# Mutating a minibinder against a DUF4248 domain-containing protein

The target, a DUF4248 domain-containing protein from Prevotellaceae (possibly one domain of it): MNIPASISSSSVPDFTQGQNSNDIPQKMYSKLELAQLYFPDAIDKSVARRHLMAWIQQCVPLWQNIQRMGYRKGSQFFTPRMVKCIVDYLGEPG

The starting 73-residue minibinder: SPIEEYLAQLRADPGDEEVLDELLAFLRSIFVDDGPEEEKQLREFRAFRVEFLRAFREGGVDGARAVLRKHVL

Modelled complex:
């Protein structure tokens, strides 16, 4: 994907961790990273993670879909496909 | 949502220990992954469980919901 980054920055390419964007790029996110985007005011990272997982697991179609996509207990990351699915059900983070 | 369905059942029958156990099992699955931080997450869940059960005993579903908002909602 050719992303013109000349205006915004000469920094890290679009597919690396730590990219900050209001539009959620189709990339891999850690559970903690995505949770902090959805719950930036949580007291700590563990609380943010629990809130995100609670929202996902309470939305049964979403939960079933990400499991079919390969999510397992112990997964530390969401794949780009899972992230798109999460955003489709829960909306863009804040 | 599963949590709200469990809470509705507990509001109708606060003494239903089976529903309470099922709710706690569901909450445990939210708190605890099988990942590298499992031991820490188990400690967090156990502390939460003490707080949750106390709140449920003292304030019923409304007490339980207040604790849930703090940790998972």
């Amino acid at each position: 994907m050719n992303i013109p980054a000349s205006i915004s920055s000469s920094s890290v390419p679009d597919f690396t961790q730590g990219q900050n964007s209001n539009d959620i790029p189709q990339k891999m996110y850690s559970k903690l990273e995505l949770a902090q985007l959805y719950f930036p005011d949580a007291i700590d990272k563990s609380v943010a993670r629990r809130h995100l997982m609670a929202w996902i697991q309470q939305c049964v179609p979403l939960w079933q879909n990400i499991q079919r996509m390969g999510y397992r207990k112990g997964s530390q990351f969401f794949t780009p496909r899972m992230v798109k699915c999460i955003v489709d059900y829960l909306g863009e983070p804040g | 949502s599963p949590i709200e369905e469990y809470l509705a059942q507990l509001r109708a029958d606060p003494g239903d220990e089976e529903v309470l156990d099922e709710l706690l099992a569901f909450l445990r699955s939210i708190f605890v992954d099988d990942g590298p931080e499992e031991e820490k997450q188990l400690r967090e869940f156990r502390a939460f469980r003490v707080e949750f059960l106390r709140a449920f005993r003292e304030g019923g579903v409304d007490g339980a919901r207040a604790v849930l908002r703090k940790h998972v909602l």

The site centred on a helical stretch of the target, running from Arg49, Arg50 and His51 past a small nonpolar patch at Met53 and Ala54 to Gln57 and Gln58. Target Lys31 and a loop spanning Lys73 to Gln76 added more positive charge and polar surface. Every structure and binding verdict here came from computation, not measurement. Mutations were always in the binder and were made on the current lead, the best design up to that point.

1. Ser1 to Tyr and Asp33 to Asn replaced a serine hydrogen-bonded to target Gln58 and an aspartate salt-bridged to target Lys31 and Arg49. The mutant was predicted to bind more weakly than the starting design. Tyr1 lay against Gln58 without the hydrogen bond, and Asn33 only grazed its neighbours, probably because a neutral amide could not replace the charge pairing.

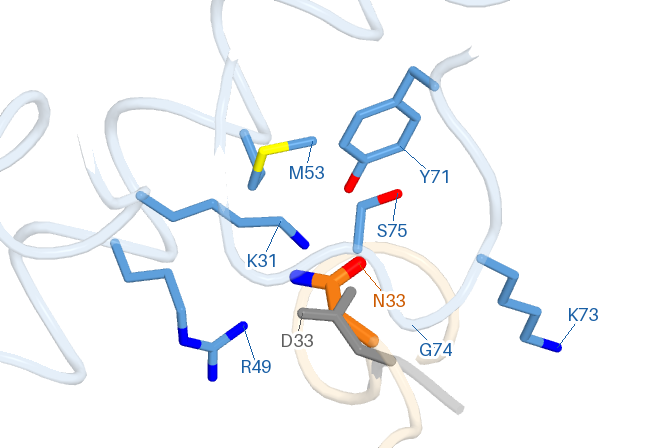
Asp33 to Asn, with the old side chain gray, the new one orange, and target residues including Lys31 and Arg49 blue. Only one of the repeated predictions is pictured each time, with dashes for its possible hydrogen bonds; the text goes by what most predictions agree on, which may be fewer bonds.

2. Pro2 to Arg, Pro36 to Glu and Gln41 to Asp came together. Pro2 had rested on target Gln58 and Val60 and Pro36 on target Gln76, while Gln41 brushed target Arg49. The computed outcome was a loss. Asp41 gained a salt bridge to Arg49, but the proline packing and hydrogen bonds from binder Ser29 and Ile30 disappeared, which may have outweighed it.

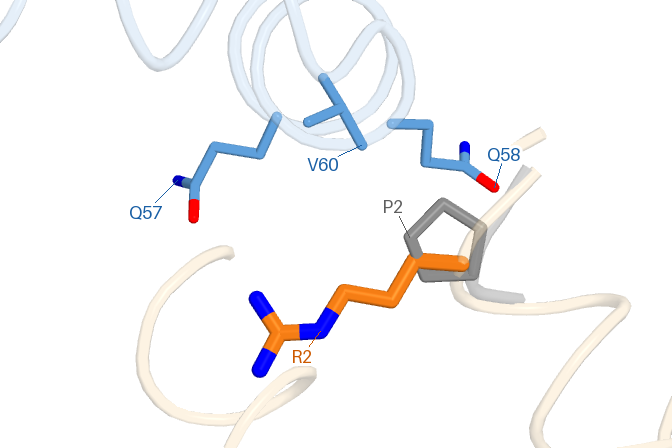
Pro2 to Arg beside target Gln57, Gln58 and Val60.

3. Ser1 to Thr, at target Gln58, accompanied Ile30 to Pro and Phe31 to Leu. Ile30 had covered target Arg50, Met53 and Ala54, Phe31 lay against Arg50, and both made backbone hydrogen bonds to target Arg49. The predicted effect on binding was a large reduction. No reliable complex emerged; proline may have distorted the binder's second helix, though its effect was not isolated.

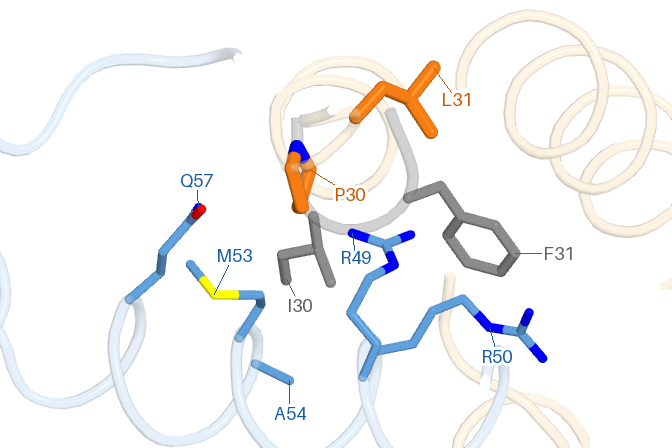
Ile30 to Pro and Phe31 to Leu, overlaid on the earlier pose near target Arg49 and Arg50.

4. Asp34 to Trp and Val72 to Thr changed one residue lying against target Lys73 and another skimming target Arg50, His51 and Ala54. The pair was expected to make a far looser binder. Its placement was uncertain, so contacts offered no explanation, although a bulky indole might suit the lysine's surroundings less than an acid.

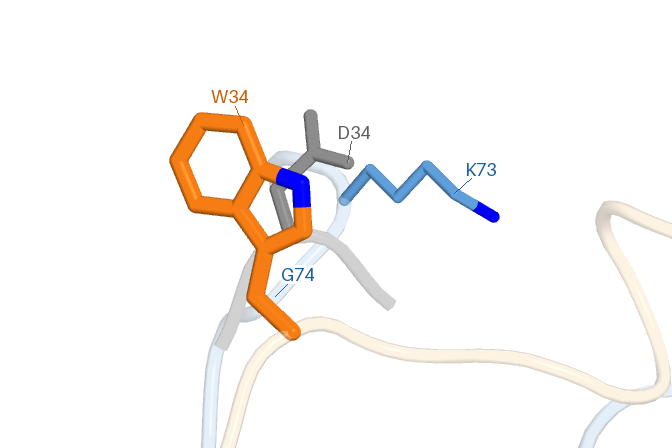
Asp34 to Trp beside target Lys73 and Gly74.

5. Ile30 to Glu and Val72 to Ser made two nonpolar side chains near target Arg50 and Ala54 polar. The mutant was predicted to bind much more weakly than the current lead. It found no convincing position, perhaps because burying a carboxylate against the nonpolar patch was costly.

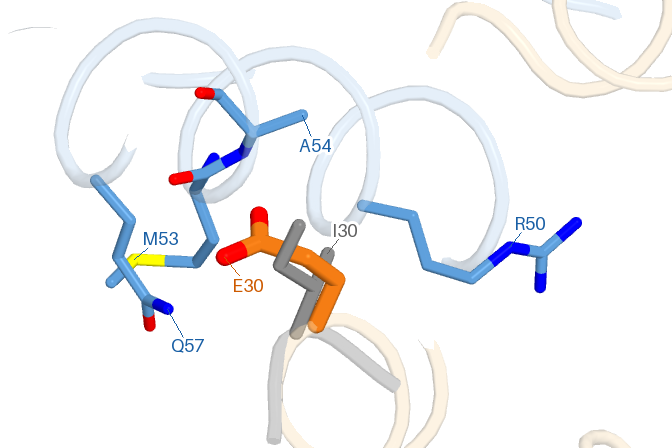
Ile30 to Glu, overlaid on the earlier pose near target Arg50, Met53 and Ala54.

6. Ile30 to Val and Phe31 to Leu trimmed two side chains resting on target Arg50 while keeping them hydrophobic. The modelled outcome was a large loss, with no dependable docking. Size and shape seemed to matter here as well as hydrophobicity, though either mutation could have been responsible.

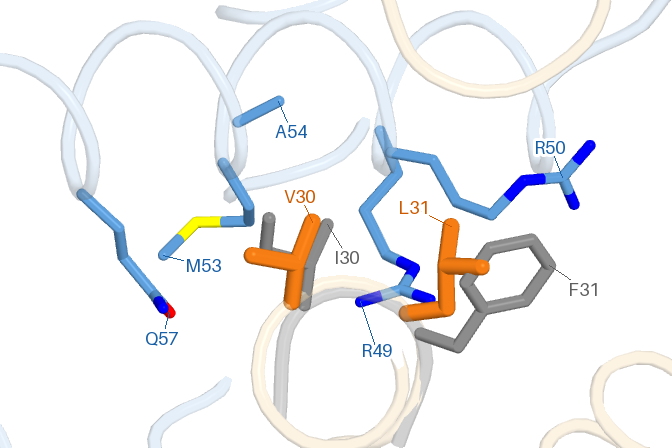
Ile30 to Val and Phe31 to Leu, overlaid on the earlier pose near target Arg49, Arg50 and Ala54.

7. Asp34 to Glu lengthened the acid against target Lys73, while His71 to Arg and Leu73 to Phe changed residues making backbone hydrogen bonds to target Arg50 and His51, respectively. The effect on predicted binding was an improvement, and this became the current lead. Those contacts persisted, and Phe73 now also lay against target His51 and Ala54. The ring's added packing was a plausible cause, but the three mutations were not separated.

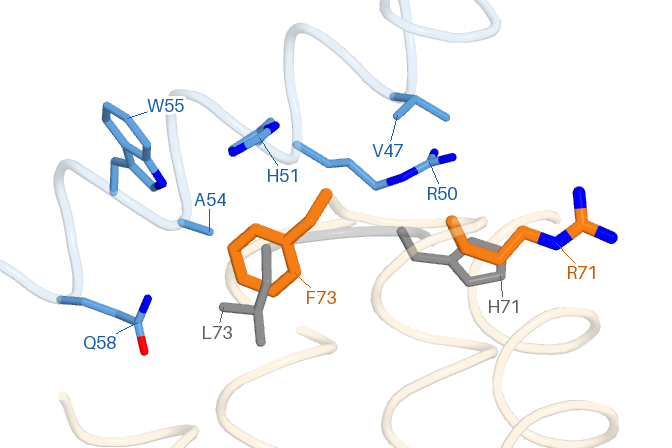
Leu73 to Phe and His71 to Arg beside target Arg50, His51 and Ala54.

8. Ile30 to Phe, Pro36 to Val and Glu44 to Asp altered, in turn, packing against target Arg50 and Ala54, a contact with target Gln76, and a salt bridge to Arg50. The result was modelled as a much looser binder with no settled orientation. A ring may have crowded position 30, or the shorter acid may have fallen short of the arginine.

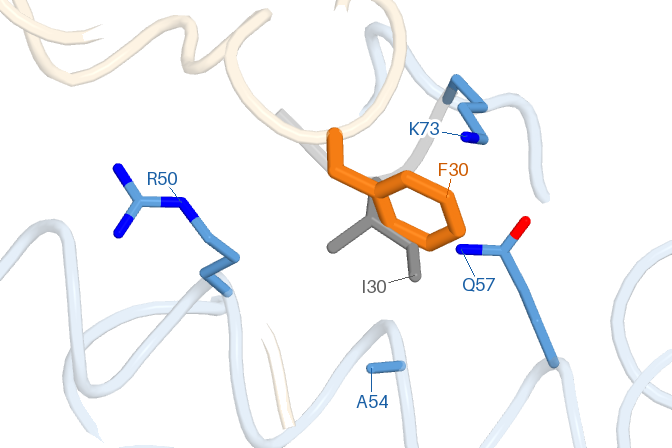
Ile30 to Phe beside target Arg50, Ala54 and Gln57.

9. Ser29 to Asn, Arg71 to His and Val72 to Ile were combined. Ser29 had hydrogen-bonded to target Gln57 and Lys73, the other two contacted target Arg50, and Val72 paired backbones with target His51. Predicted binding was weaker than the current lead's. Asn29 kept both partners, and Ile72 reached target Ala54 as binder Phe73 lost it, suggesting that the neighbours competed for one small surface.

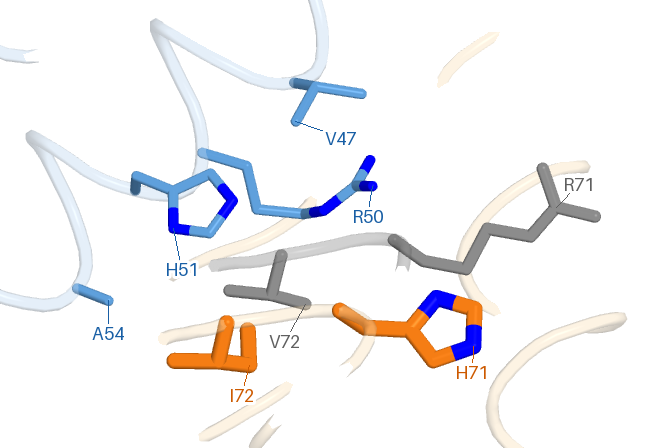
Val72 to Ile and Arg71 to His beside target Arg50, His51 and Ala54.

10. Glu4 to Gln, Glu34 to Asp and Glu44 to Val changed acids that respectively brushed target Gln58, leaned on target Lys73 and paired with target Arg50. The computed outcome was a large loss, without a trustworthy complex. Removal of the Glu44 salt bridge was the likeliest cause, since the starting design had docked with Asp34.

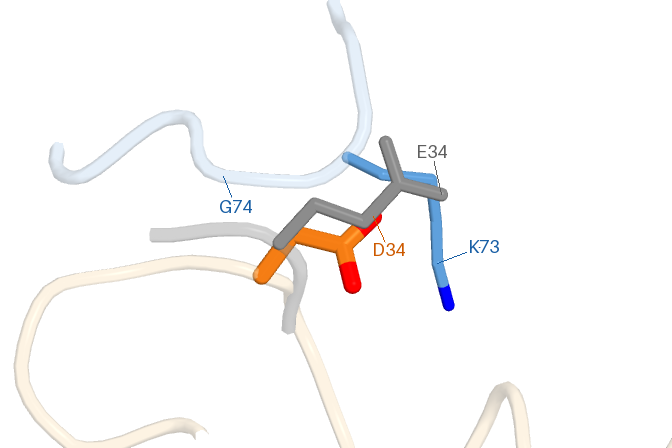
Glu34 to Asp beside target Lys73 and Gly74.

11. Gln41 to Asp, at the edge of target Arg49, was paired with Val72 to Thr, where valine met target Arg50 and His51. The expected effect on binding was a reduction. Asp41 again bridged to Arg49, but Thr72 only grazed His51. Swapping a methyl for a hydroxyl probably cost more than the new charge pair returned.

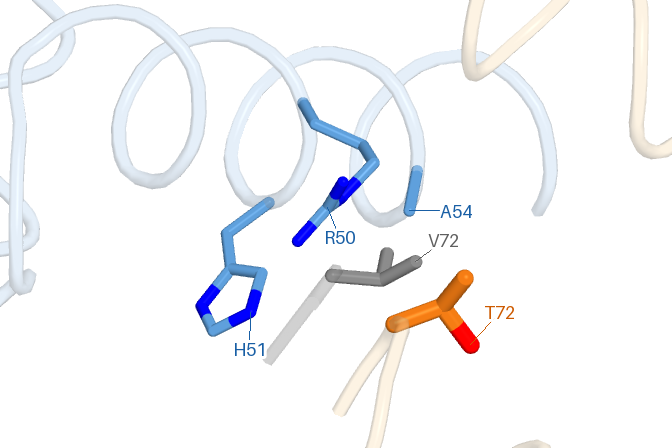
Val72 to Thr beside target Arg50, His51 and Ala54.

12. Pro2 to Leu, Ser29 to Asn and Glu34 to Asp changed residues touching target Gln58, Gln57 and Lys73. The binder was predicted to be neither tighter nor looser, so the current lead stayed. Leu2 made a backbone hydrogen bond to Gln58, and Asn29 and Asp34 both retained Lys73. Binder Ile30 gained target Met53 while binder Asp33 lost its bridge to target Arg49, perhaps an even trade.

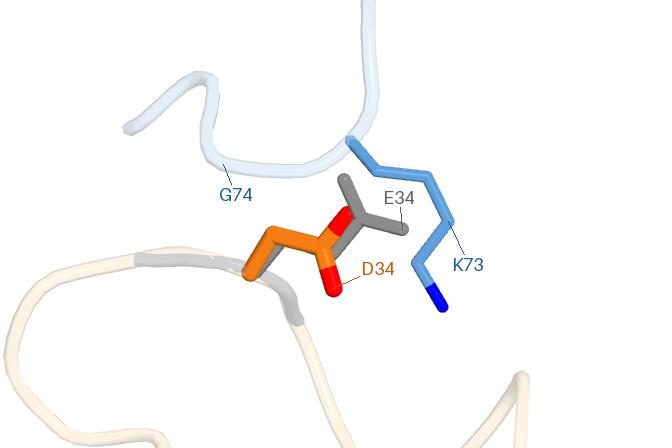
Glu34 to Asp near target Lys73 and Gly74.

13. Pro2 to Arg, at target Gln58, came with Val72 to Leu and Phe73 to Leu, where the old pair covered target Arg50, His51 and Ala54. The mutant was expected to bind far more weakly and could not be placed reliably. The leucines may have fitted that surface poorly, though Arg2 could also have contributed.

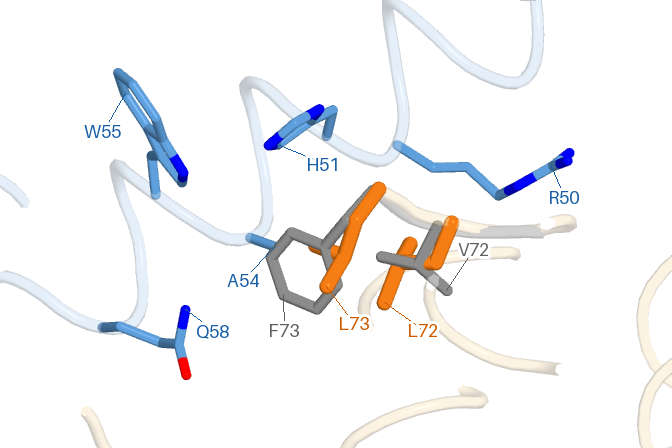
Phe73 to Leu and Val72 to Leu beside target Arg50, His51 and Ala54.

14. Ser29 to Asp replaced the hydrogen-bonding partner of target Gln57 and Lys73, and Arg71 to His restored the original residue at target Arg50. The predicted outcome was an improvement, and both were carried forward. Asp29 formed a salt bridge with Lys73, while His71 kept the backbone hydrogen bond to Arg50. The new charge pair was the likelier source of the gain, and neither mutant with neutral Asn29 had improved.

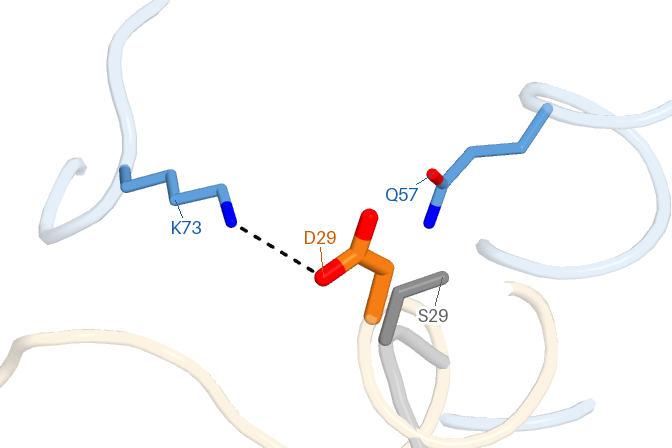
Ser29 to Asp beside target Gln57 and Lys73.

15. Glu18 to Arg, in the second helix, and Glu37 to Asp, in the following loop, changed residues with no lasting target contact. The computed effect on binding was an improvement, and both joined the current lead. Neither new residue held a contact either, so the interface did not explain the gain.

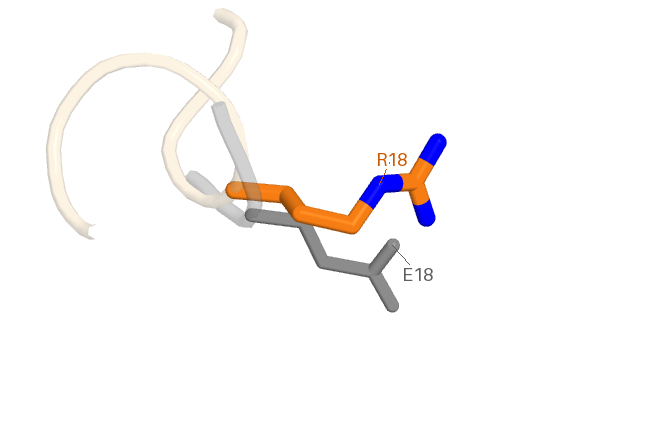
Glu18 to Arg, with no target residue close enough to be drawn.

16. Phe26 to Met and Phe73 to Leu removed two rings, one against target Gln57 and Gln58, the other against target His51 and Ala54. Together they were predicted to make a looser binder. Met26 scarcely reached Gln58, Leu73 kept only its backbone hydrogen bond, and binder Val72 lost its backbone bond to His51. Contacts gained elsewhere apparently could not replace the broad aromatic faces.

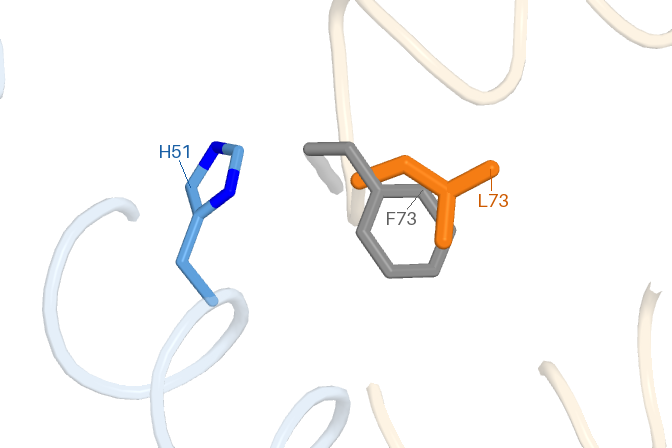
Phe73 to Leu beside target His51, with the old binder overlaid on the new pose.

17. Ile30 to Asp and Phe73 to His put polar groups where both old side chains had covered target Ala54, along with target Arg50 and His51 respectively. Much weaker binding was predicted, and no clear binding mode survived. Both mutations plausibly deprived the alanine of nonpolar cover.

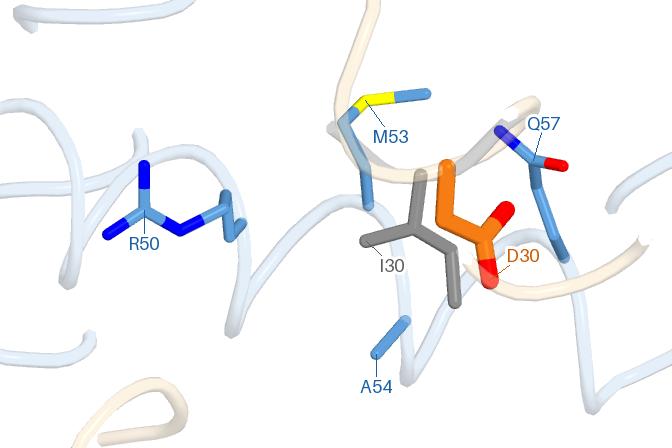
Ile30 to Asp, overlaid on the earlier pose near target Arg50, Met53 and Ala54.

18. Phe31 to Val shrank a side chain lying on target Arg50, while Glu34 to Lys and Gln41 to Arg changed neighbours of target Lys73 and Arg49. The modelled outcome was a large loss, leaving the complex ill defined. Repulsion between like charges and loss of the ring were both reasonable suspects.

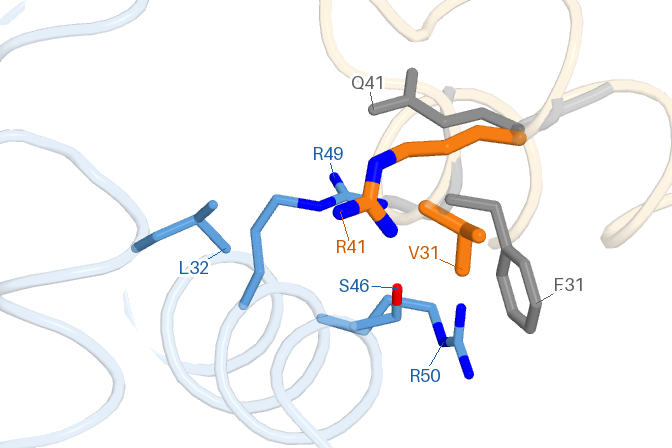
Phe31 to Val and Gln41 to Arg, overlaid on the earlier pose near target Arg49 and Arg50.

19. Pro2 to Gln and Phe26 to Ser replaced two residues resting against target Gln58, with Phe26 also covering target Gln57. The effect on predicted binding was a large reduction. Neither replacement stayed in contact, and binder Ile3 lost Gln58 too, suggesting that these nonpolar residues had worked as a cluster.

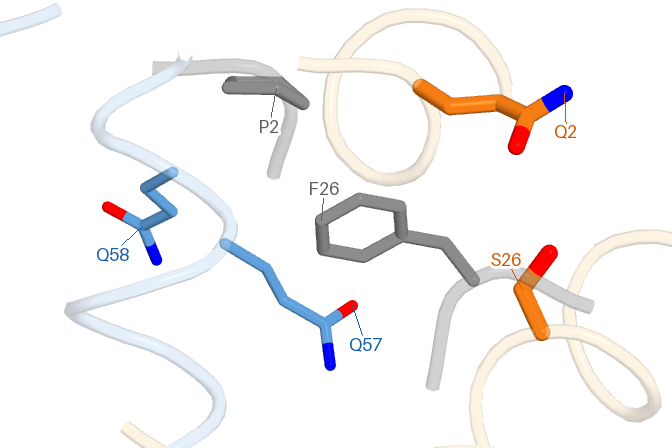
Phe26 to Ser and Pro2 to Gln beside target Gln57 and Gln58.

The best design overall was mutant 15, with a confidently modelled interface and far better predicted binding than the start. Its net mutations were Glu18 to Arg, Ser29 to Asp, Asp34 to Glu, Glu37 to Asp and Leu73 to Phe.

Its sequence: SPIEEYLAQLRADPGDERVLDELLAFLRDIFVDEGPDEEKQLREFRAFRVEFLRAFREGGVDGARAVLRKHVF

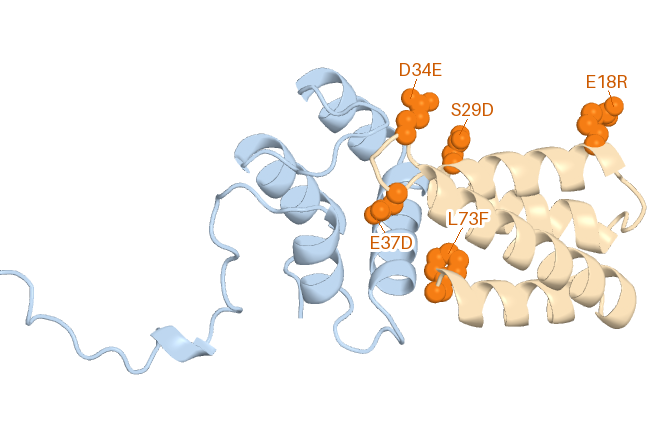
The final complex, with the target pale blue, the binder pale orange, and side chains that differ from the start as orange spheres.

The predictions favored a closely fitted nonpolar centre: binder Ile30 against target Arg50 and Ala54, Phe31 and Val72 against target Arg50, and Phe73 over target His51 and Ala54. Binder Phe26 and the first three residues gathered around target Gln58, and backbone hydrogen bonds secured target Arg49, Arg50 and His51. Around that centre they favored acids facing the target's bases, with Asp29 and Glu34 at target Lys73, Asp33 at target Lys31 and Glu44 at target Arg50.

They disfavored every mutant that replaced binder Ile30 or Val72, even conservatively, removed a ring at 26, 31 or 73, or took the negative charge from 33, 34 or 44. An extra salt bridge from Asp41 did not rescue mutants that lost packing. Since the mutations always came in groups, each single-position preference remained an inference.